Fitting a minibinder to a Bacteroidales prolyl isomerase

The binder covered a patch of helices, strands and loops on a Bacteroidales peptidyl-prolyl cis-trans isomerase, where hydrophobic side chains lay among polar ones. All structures and binding changes described here were computed, not measured.

Target sequence: MPQVDNTYKLRNQEFLQEYAQKPGVKIMFNGVMYREISKGNGPKPSPKSFVTVHYVGKLINGKVFDQTQKGRPATFRLNELITGWITSLREMPCGSRWEIVIPYNLGYGSRPSGPIKAFSTLIFDITLLDVR

Starting binder: EIVINFYFVEKKGSDEPVIFIFVEYDELDEDEVEELAKEIVKRLVEESKKRGLDVFSDEEIEKIEEKLIEMLKESIEKKHIAIIVAIVFPKPKQ

Co-folded model of the target and the binder:
Amino acid sequence: MPQVDNTYKLRNQEFLQEYAQKPGVKIMFNGVMYREISKGNGPKPSPKSFVTVHYVGKLINGKVFDQTQKGRPATFRLNELITGWITSLREMPCGSRWEIVIPYNLGYGSRPSGPIKAFSTLIFDITLLDVR
Amino acid sequence: EIVINFYFVEKKGSDEPVIFIFVEYDELDEDEVEELAKEIVKRLVEESKKRGLDVFSDEEIEKIEEKLIEMLKESIEKKHIAIIVAIVFPKPKQ
Repeated sequence: MPQVDNTYKLRNQEFLQEYAQKPGVKIMFNGVMYREISKGNGPKPSPKSFVTVHYVGKLINGKVFDQTQKGRPATFRLNELITGWITSLREMPCGSRWEIVIPYNLGYGSRPSGPIKAFSTLIFDITLLDVR
Repeated sequence: EIVINFYFVEKKGSDEPVIFIFVEYDELDEDEVEELAKEIVKRLVEESKKRGLDVFSDEEIEKIEEKLIEMLKESIEKKHIAIIVAIVFPKPKQ
């Protein structure tokens, strides 16, 4: 059994429970949660779509681990992204901005990934600019 | 080897209670998936009844079980050691 910082793992799980209590939060069966910051009216991506986004990704302590720079959005093929992005972006109308909370099993899992410690809940602010 | 924890969440300022189910395992064989999914559903129903939440129809139970089986199989394929499930209930008032 791998050695795990149980305090950090439990705090990340507790964050999910705390976030679920907030007004306006929508909750998916797989535990992904989101809040609509602004609503778009364009099409939703399919799994084979390319999505163009601005995003900021944070840990529960507020540390940013990844983000796009202003004026330089990123384009990705949706089905190559972490599961939490795939399931959430498929529900996002183009033009929307959402805050999205991803449990660790739908993010980077039980192993460290660069600046992201094992068992991290991920918090993204995502603006969906284009769907192709 | 398989640990299942249920956490009930009552939303402040919201009427939609939630049960989180954290299923953790070191290893999970594909031949264990159907029985594990049935056990999770059985305990979900028990937890819901204890809290006076809506009773699931047979159809709802089957759909939850099917979704659990899919998630567990995907978890095995991806060599994950856990799944997390959230069940949102209708507002308890009205």

The 94-residue binder laid its first two strands against the target helix running from Lys9 to Gln21. Its second helix and third strand surrounded target Phe29, and the loop between them reached toward target Asn105 and Ser110. Each mutant carried binder replacements made on the best design so far.

The computed binding call for p.Lys12Tyr with p.Leu68His was a large loss. Binder loop residue 12 gave up only a glancing contact, but in the second helix His68 scarcely reached target Phe29, and binder Ile64 lost that ring too. Disturbed hydrophobic packing seemed the likelier cause.

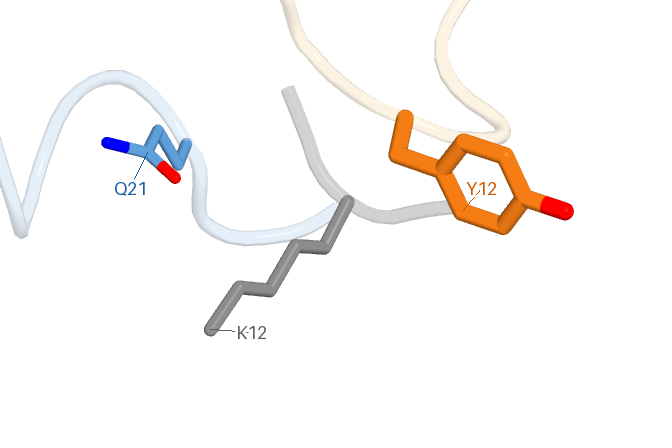
Replacement p.Lys12Tyr near target Gln21, with the old side chain gray, the new one orange and the target blue. These views use one predicted model apiece and draw its polar contacts as dashes; the description keeps to bonds found in a majority of the models.

Our model suggested that p.Phe22Met with p.Ala82Tyr greatly hindered recognition of the target. On the binder's second strand, Met22 kept target Gln13 but lost Leu16, while third-strand Tyr82 met target Tyr104 as alanine had. Flexible methionine may have covered the helix less well than a ring.

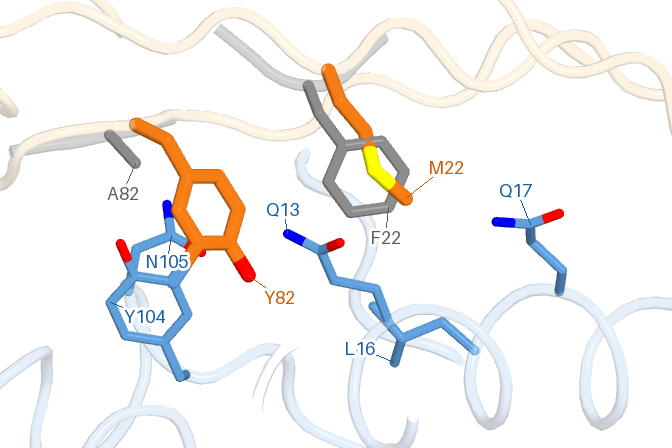
Replacements p.Phe22Met and p.Ala82Tyr with target Gln13, Leu16 and Tyr104.

The binder bearing p.Phe22Gln and p.Leu68His was predicted to stick far worse than the starting design. Its Gln22 hydrogen-bonded to target Gln13 but lost Leu16. Its His68 still met target Phe29, although its Ile64 did not. Both sites plausibly preferred nonpolar side chains.

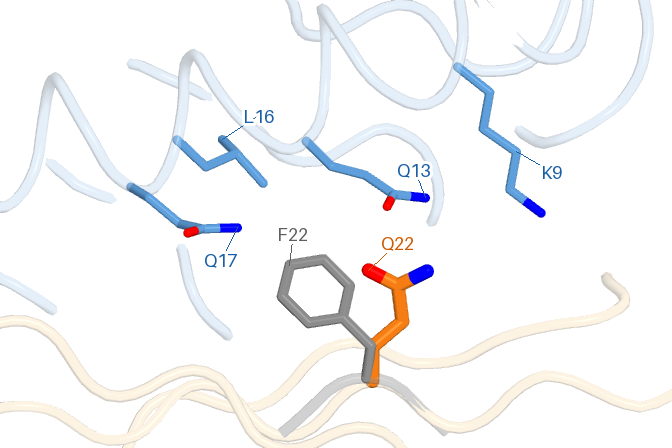
Replacement p.Phe22Gln with target Gln13 and Leu16.

For p.Tyr7Thr with p.Phe22Leu, the predicted effect on binding was unfavorable. First-strand Thr7 preserved the contact with target Gln17, but Leu22 only grazed target Gln13 and Tyr104, and binder Glu24 lost its hydrogen bond to Gln13. Again, removing the ring had left target Leu16 beyond this position's reach.

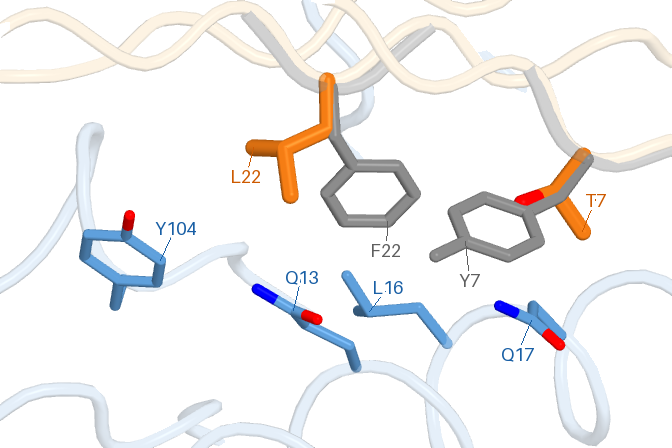
Replacements p.Tyr7Thr and p.Phe22Leu with target Gln13, Leu16 and Gln17.

The modelled call for p.Met71Ala with p.Ile81Val was essentially no change in binding, so neither was kept. Helix residue 71 let go of target Phe29 and Asn30, while loop residue 81 lost target Phe119 and only brushed Ser110. New packing of binder His80 against target Asn105, and binder Ile84 against target Pro103, may have compensated.

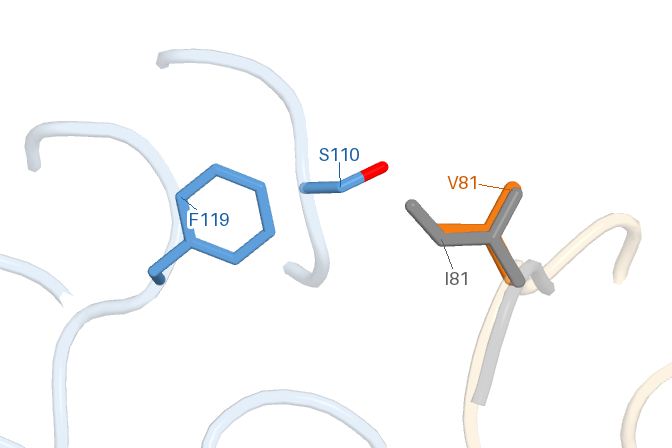
Replacement p.Ile81Val with target Ser110 and Phe119.

Our model indicated that p.Asp26Asn with p.Lys67Tyr strongly hindered recognition. Binder loop residue 26 had no lasting target contact in either form. Helical Tyr67 added target Asn30 to lysine's contact with Phe29, but binder Leu68 and Met71 both lost Phe29, suggesting that the bulky ring displaced its neighbors.

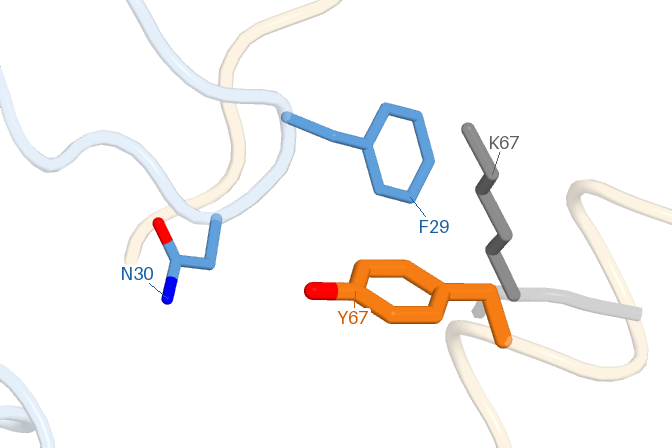
Replacement p.Lys67Tyr with target Phe29 and Asn30.

With p.Glu24Leu and p.Ile87Glu, the binder was expected to hold on far worse than the starting design. Its strand residue Glu24 had formed a salt bridge with target Lys9 and a hydrogen bond with Gln13, and its Ile87 had rested against target Phe29. The mutant could not be placed reliably, perhaps because each site received the opposite chemistry.

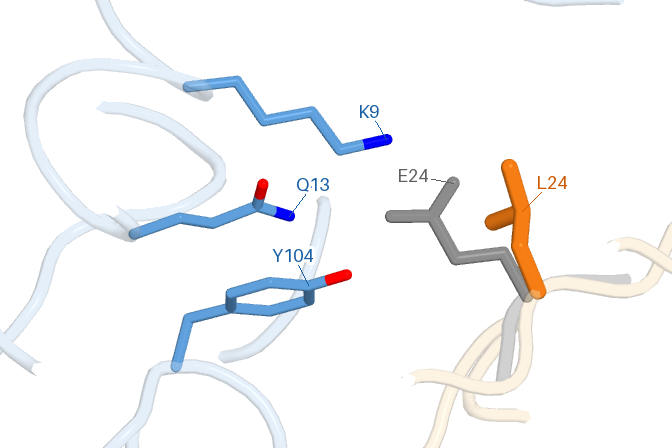
Replacement p.Glu24Leu, laid onto the earlier pose, with target Lys9 and Gln13.

The binder was changed by p.Met71Leu and p.Ile81Glu, and predicted binding improved. Its Leu71 retained target Phe29 and Asn30, while Glu81 traded packing against target Ser110 and Phe119 for a hydrogen bond to Ser110. The backbone of binder Ala82 also gained a hydrogen bond to target Asn105. These polar links may have helped, though neither replacement was tested alone. Both were carried forward.

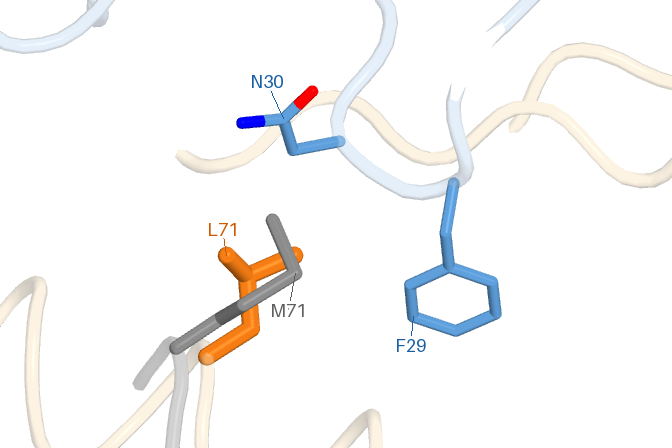
Replacement p.Met71Leu with target Phe29 and Asn30.

The computed effect of p.Glu10Asp with p.Glu24Ala was strongly unfavorable. Binder loop residue 10 skimmed target Gln21 before and after, whereas Ala24 lost the links to target Lys9 and Gln13. A methyl group offers neither charge nor hydrogen bonding, which probably explained the drop.

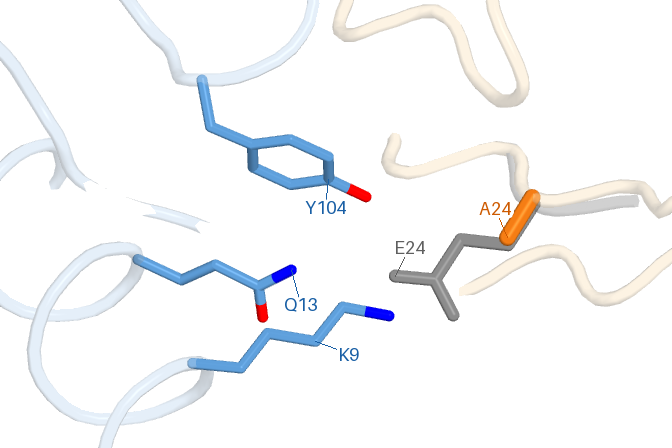
Replacement p.Glu24Ala with target Lys9 and Gln13.

The binding call for p.Glu81Asp with p.Lys91Leu was a predicted gain, and both were kept. The shorter Asp81 still hydrogen-bonded to target Ser110, and loop residue 91 had no stable target contact either way. Binder Glu10 gained a backbone hydrogen bond to target Gln21, but contacts at the replaced positions did not explain the improvement.

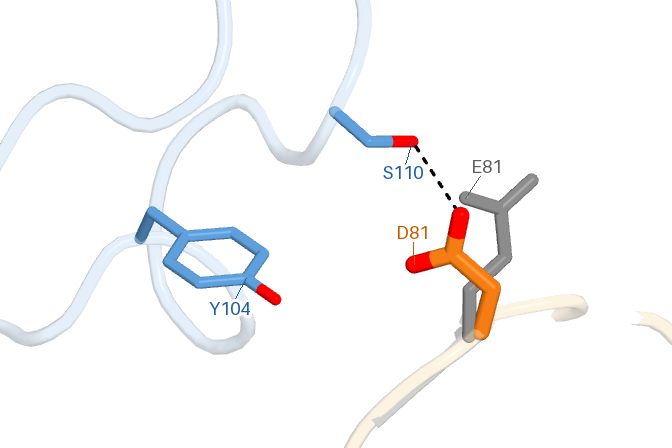
Replacement p.Glu81Asp with target Tyr104 and Ser110.

Our model suggested that p.Val9Leu with p.Ile87Phe hindered recognition. Both strand positions kept their target partners, Gln17 and Gln21 for residue 9 and Phe29 for residue 87. Binder Lys11 and Lys12 gained hydrogen bonds, but binder Val88 lost target Ile27, hinting that the extra bulk shifted the sheet.

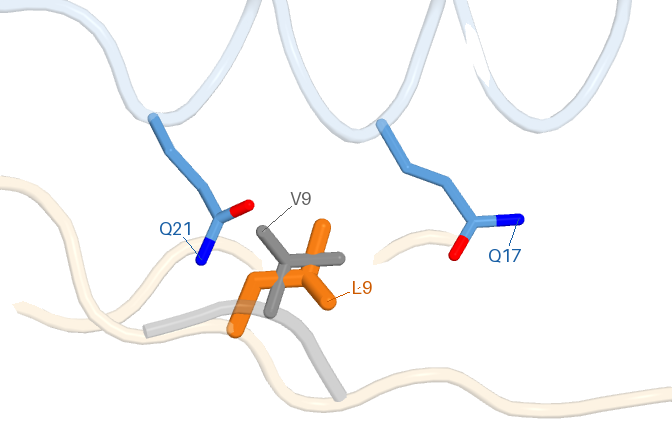
Replacement p.Val9Leu with target Gln17 and Gln21.

The mutant bearing p.Glu24Lys and p.Asp81His was predicted to stick far worse than the best design so far. No dependable bound arrangement emerged. The two acids had engaged target Lys9 and Ser110, respectively, and a lysine facing Lys9 could have turned attraction into repulsion.

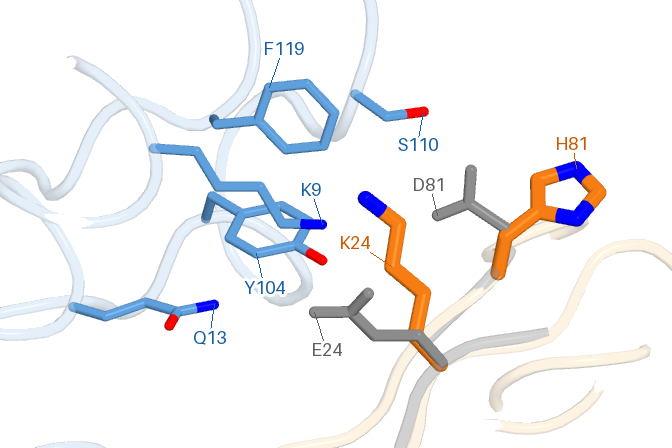
Replacements p.Glu24Lys and p.Asp81His, laid onto the earlier pose, with target Lys9 and Ser110.

The binder received p.Glu24Gln and p.Lys67Asn, with little net effect on modelled binding, and neither was retained. Its Gln24 hydrogen-bonded to target Lys9 in place of the salt bridge, while Asn67 stayed against target Phe29. A neutral hydrogen-bond acceptor could apparently stand in for the acid.

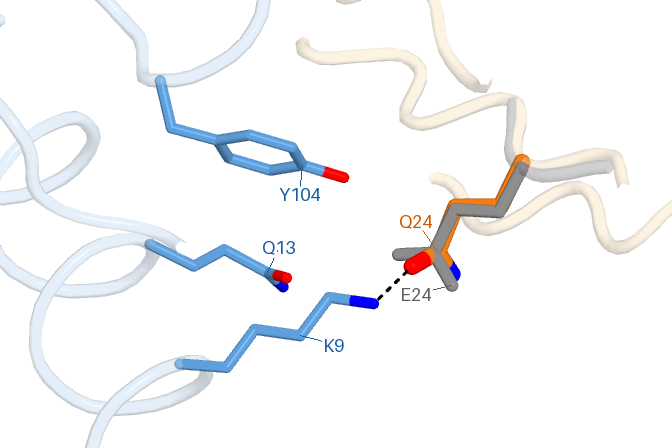
Replacement p.Glu24Gln with target Lys9 and Gln13.

For p.Tyr7His with p.Lys67Tyr, the expected effect on binding was unfavorable. Binder His7 kept target Gln17 and Tyr67 kept target Phe29, but binder Leu68 again lost Phe29, consistent with crowding by the tyrosine.

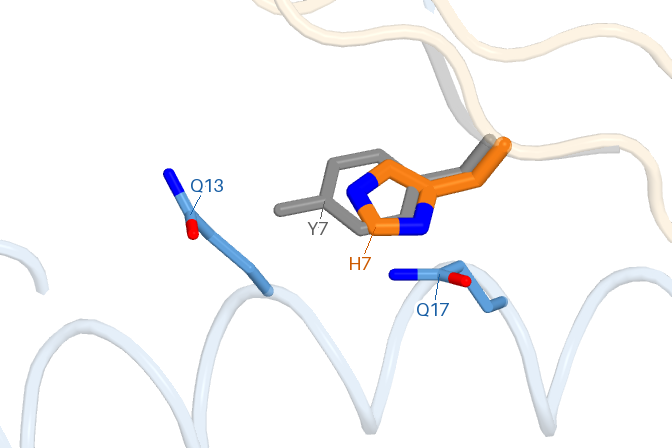
Replacement p.Tyr7His with target Gln13 and Gln17.

The computed call for p.Asp81Ser with p.Ala86Gly was a loss of binding. Binder Ser81 no longer hydrogen-bonded to target Ser110. Gly86 preserved the backbone pairing with target Phe29, although glycine's flexibility may have loosened the third strand.

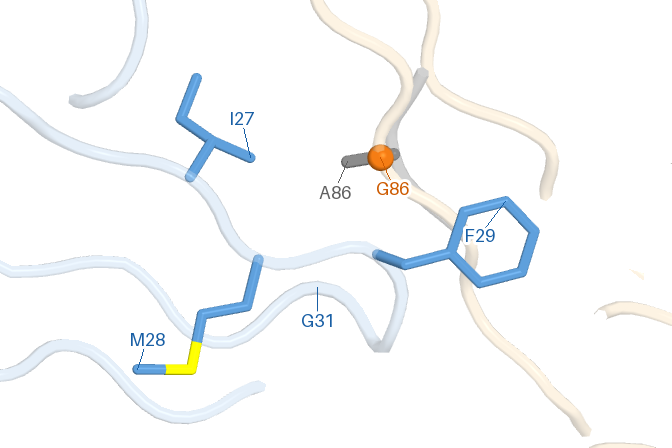
Replacement p.Ala86Gly with target Ile27, Met28 and Phe29.

Our model indicated that p.Leu68Tyr with p.Asp81His severely hindered recognition. Binder Tyr68 still lay against target Phe29, but His81 lost the hydrogen bond to target Ser110. New contacts elsewhere, including a hydrogen bond from binder Glu74 to target Thr83, apparently could not compensate.

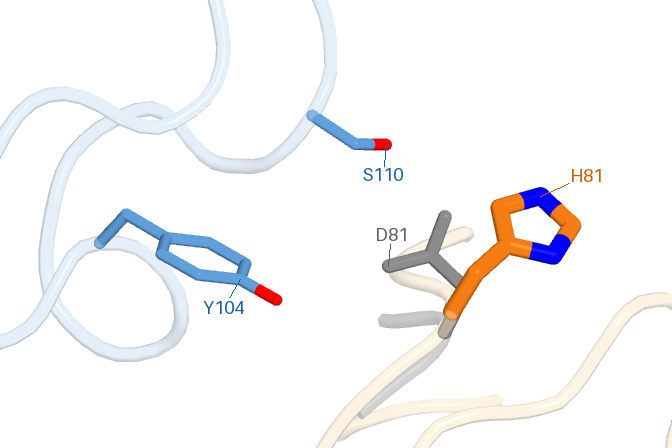
Replacement p.Asp81His with target Tyr104 and Ser110.

The binder bearing p.Tyr7Lys and p.His80Arg was predicted to stick better than the best design so far, and both replacements were adopted. Its Lys7 leaned on target Gln17 as tyrosine had. In the loop, Arg80 kept histidine's hydrogen bond to the backbone of target Asn105 and took over target Thr83 from binder Lys78, while binder Ile84 gained target Leu16. Arginine's reach and multiple hydrogen-bond donors may have helped, though its effect was not isolated.

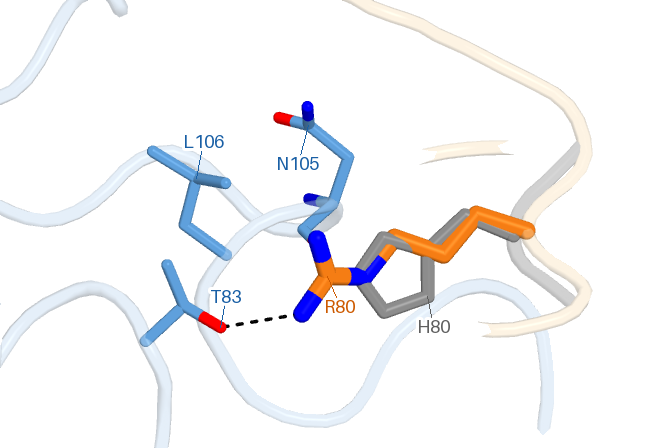
Replacement p.His80Arg with target Thr83 and Asn105.

The binder was changed by p.Ala82Ser and p.Ile83Val, and predicted binding stayed about level, so neither was kept. On the third strand, Ser82 lost target Tyr104 but held its backbone hydrogen bond to target Asn105, which binder residue 83 only brushed in either form. The lost packing seemed to matter little.

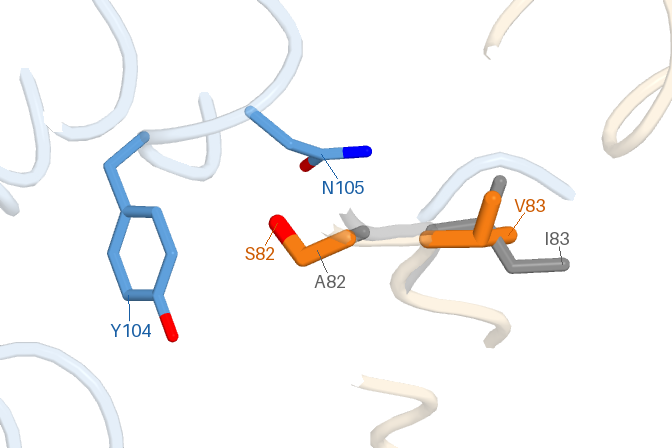
Replacements p.Ala82Ser and p.Ile83Val with target Tyr104 and Asn105.

The best design overall carried p.Tyr7Lys, p.Met71Leu, p.His80Arg, p.Ile81Asp and p.Lys91Leu, and was predicted to bind far better than the start.

Final sequence: EIVINFKFVEKKGSDEPVIFIFVEYDELDEDEVEELAKEIVKRLVEESKKRGLDVFSDEEIEKIEEKLIELLKESIEKKRDAIIVAIVFPLPKQ

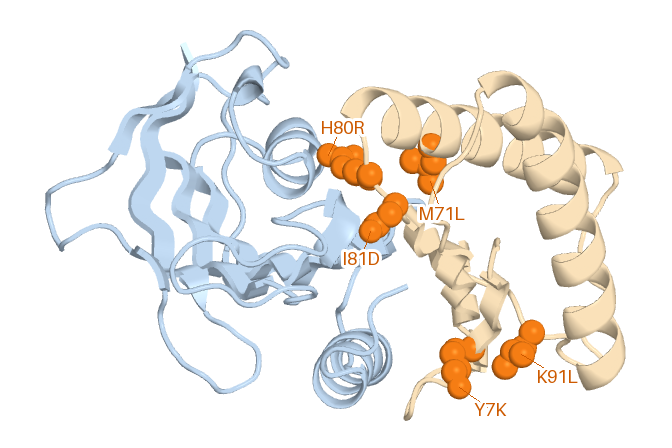
The final complex, with the target pale blue, the binder pale orange and side chains that differ from the start as orange spheres.

The predictions favored a snug, largely aliphatic cradle around target Phe29, built from binder Ile64, Leu68, Leu71, Val85 and Ile87, with Ala86 pairing through its backbone. Along the target helix, they favored keeping binder Phe22 beside the untested Phe20, and a glutamate or glutamine at binder position 24 to meet target Lys9. In the binder loop, they favored a long hydrogen-bond donor at 80 for target Thr83 and Asn105, and an acid at 81 for target Ser110.

Because replacements came in pairs, the warnings remained inferences. On the binder, the predictions argued against tyrosine at 67, histidine or tyrosine at 68, losing the ring at 22, a nonpolar or positive side chain at 24, and trading the acid at 81 for serine or histidine.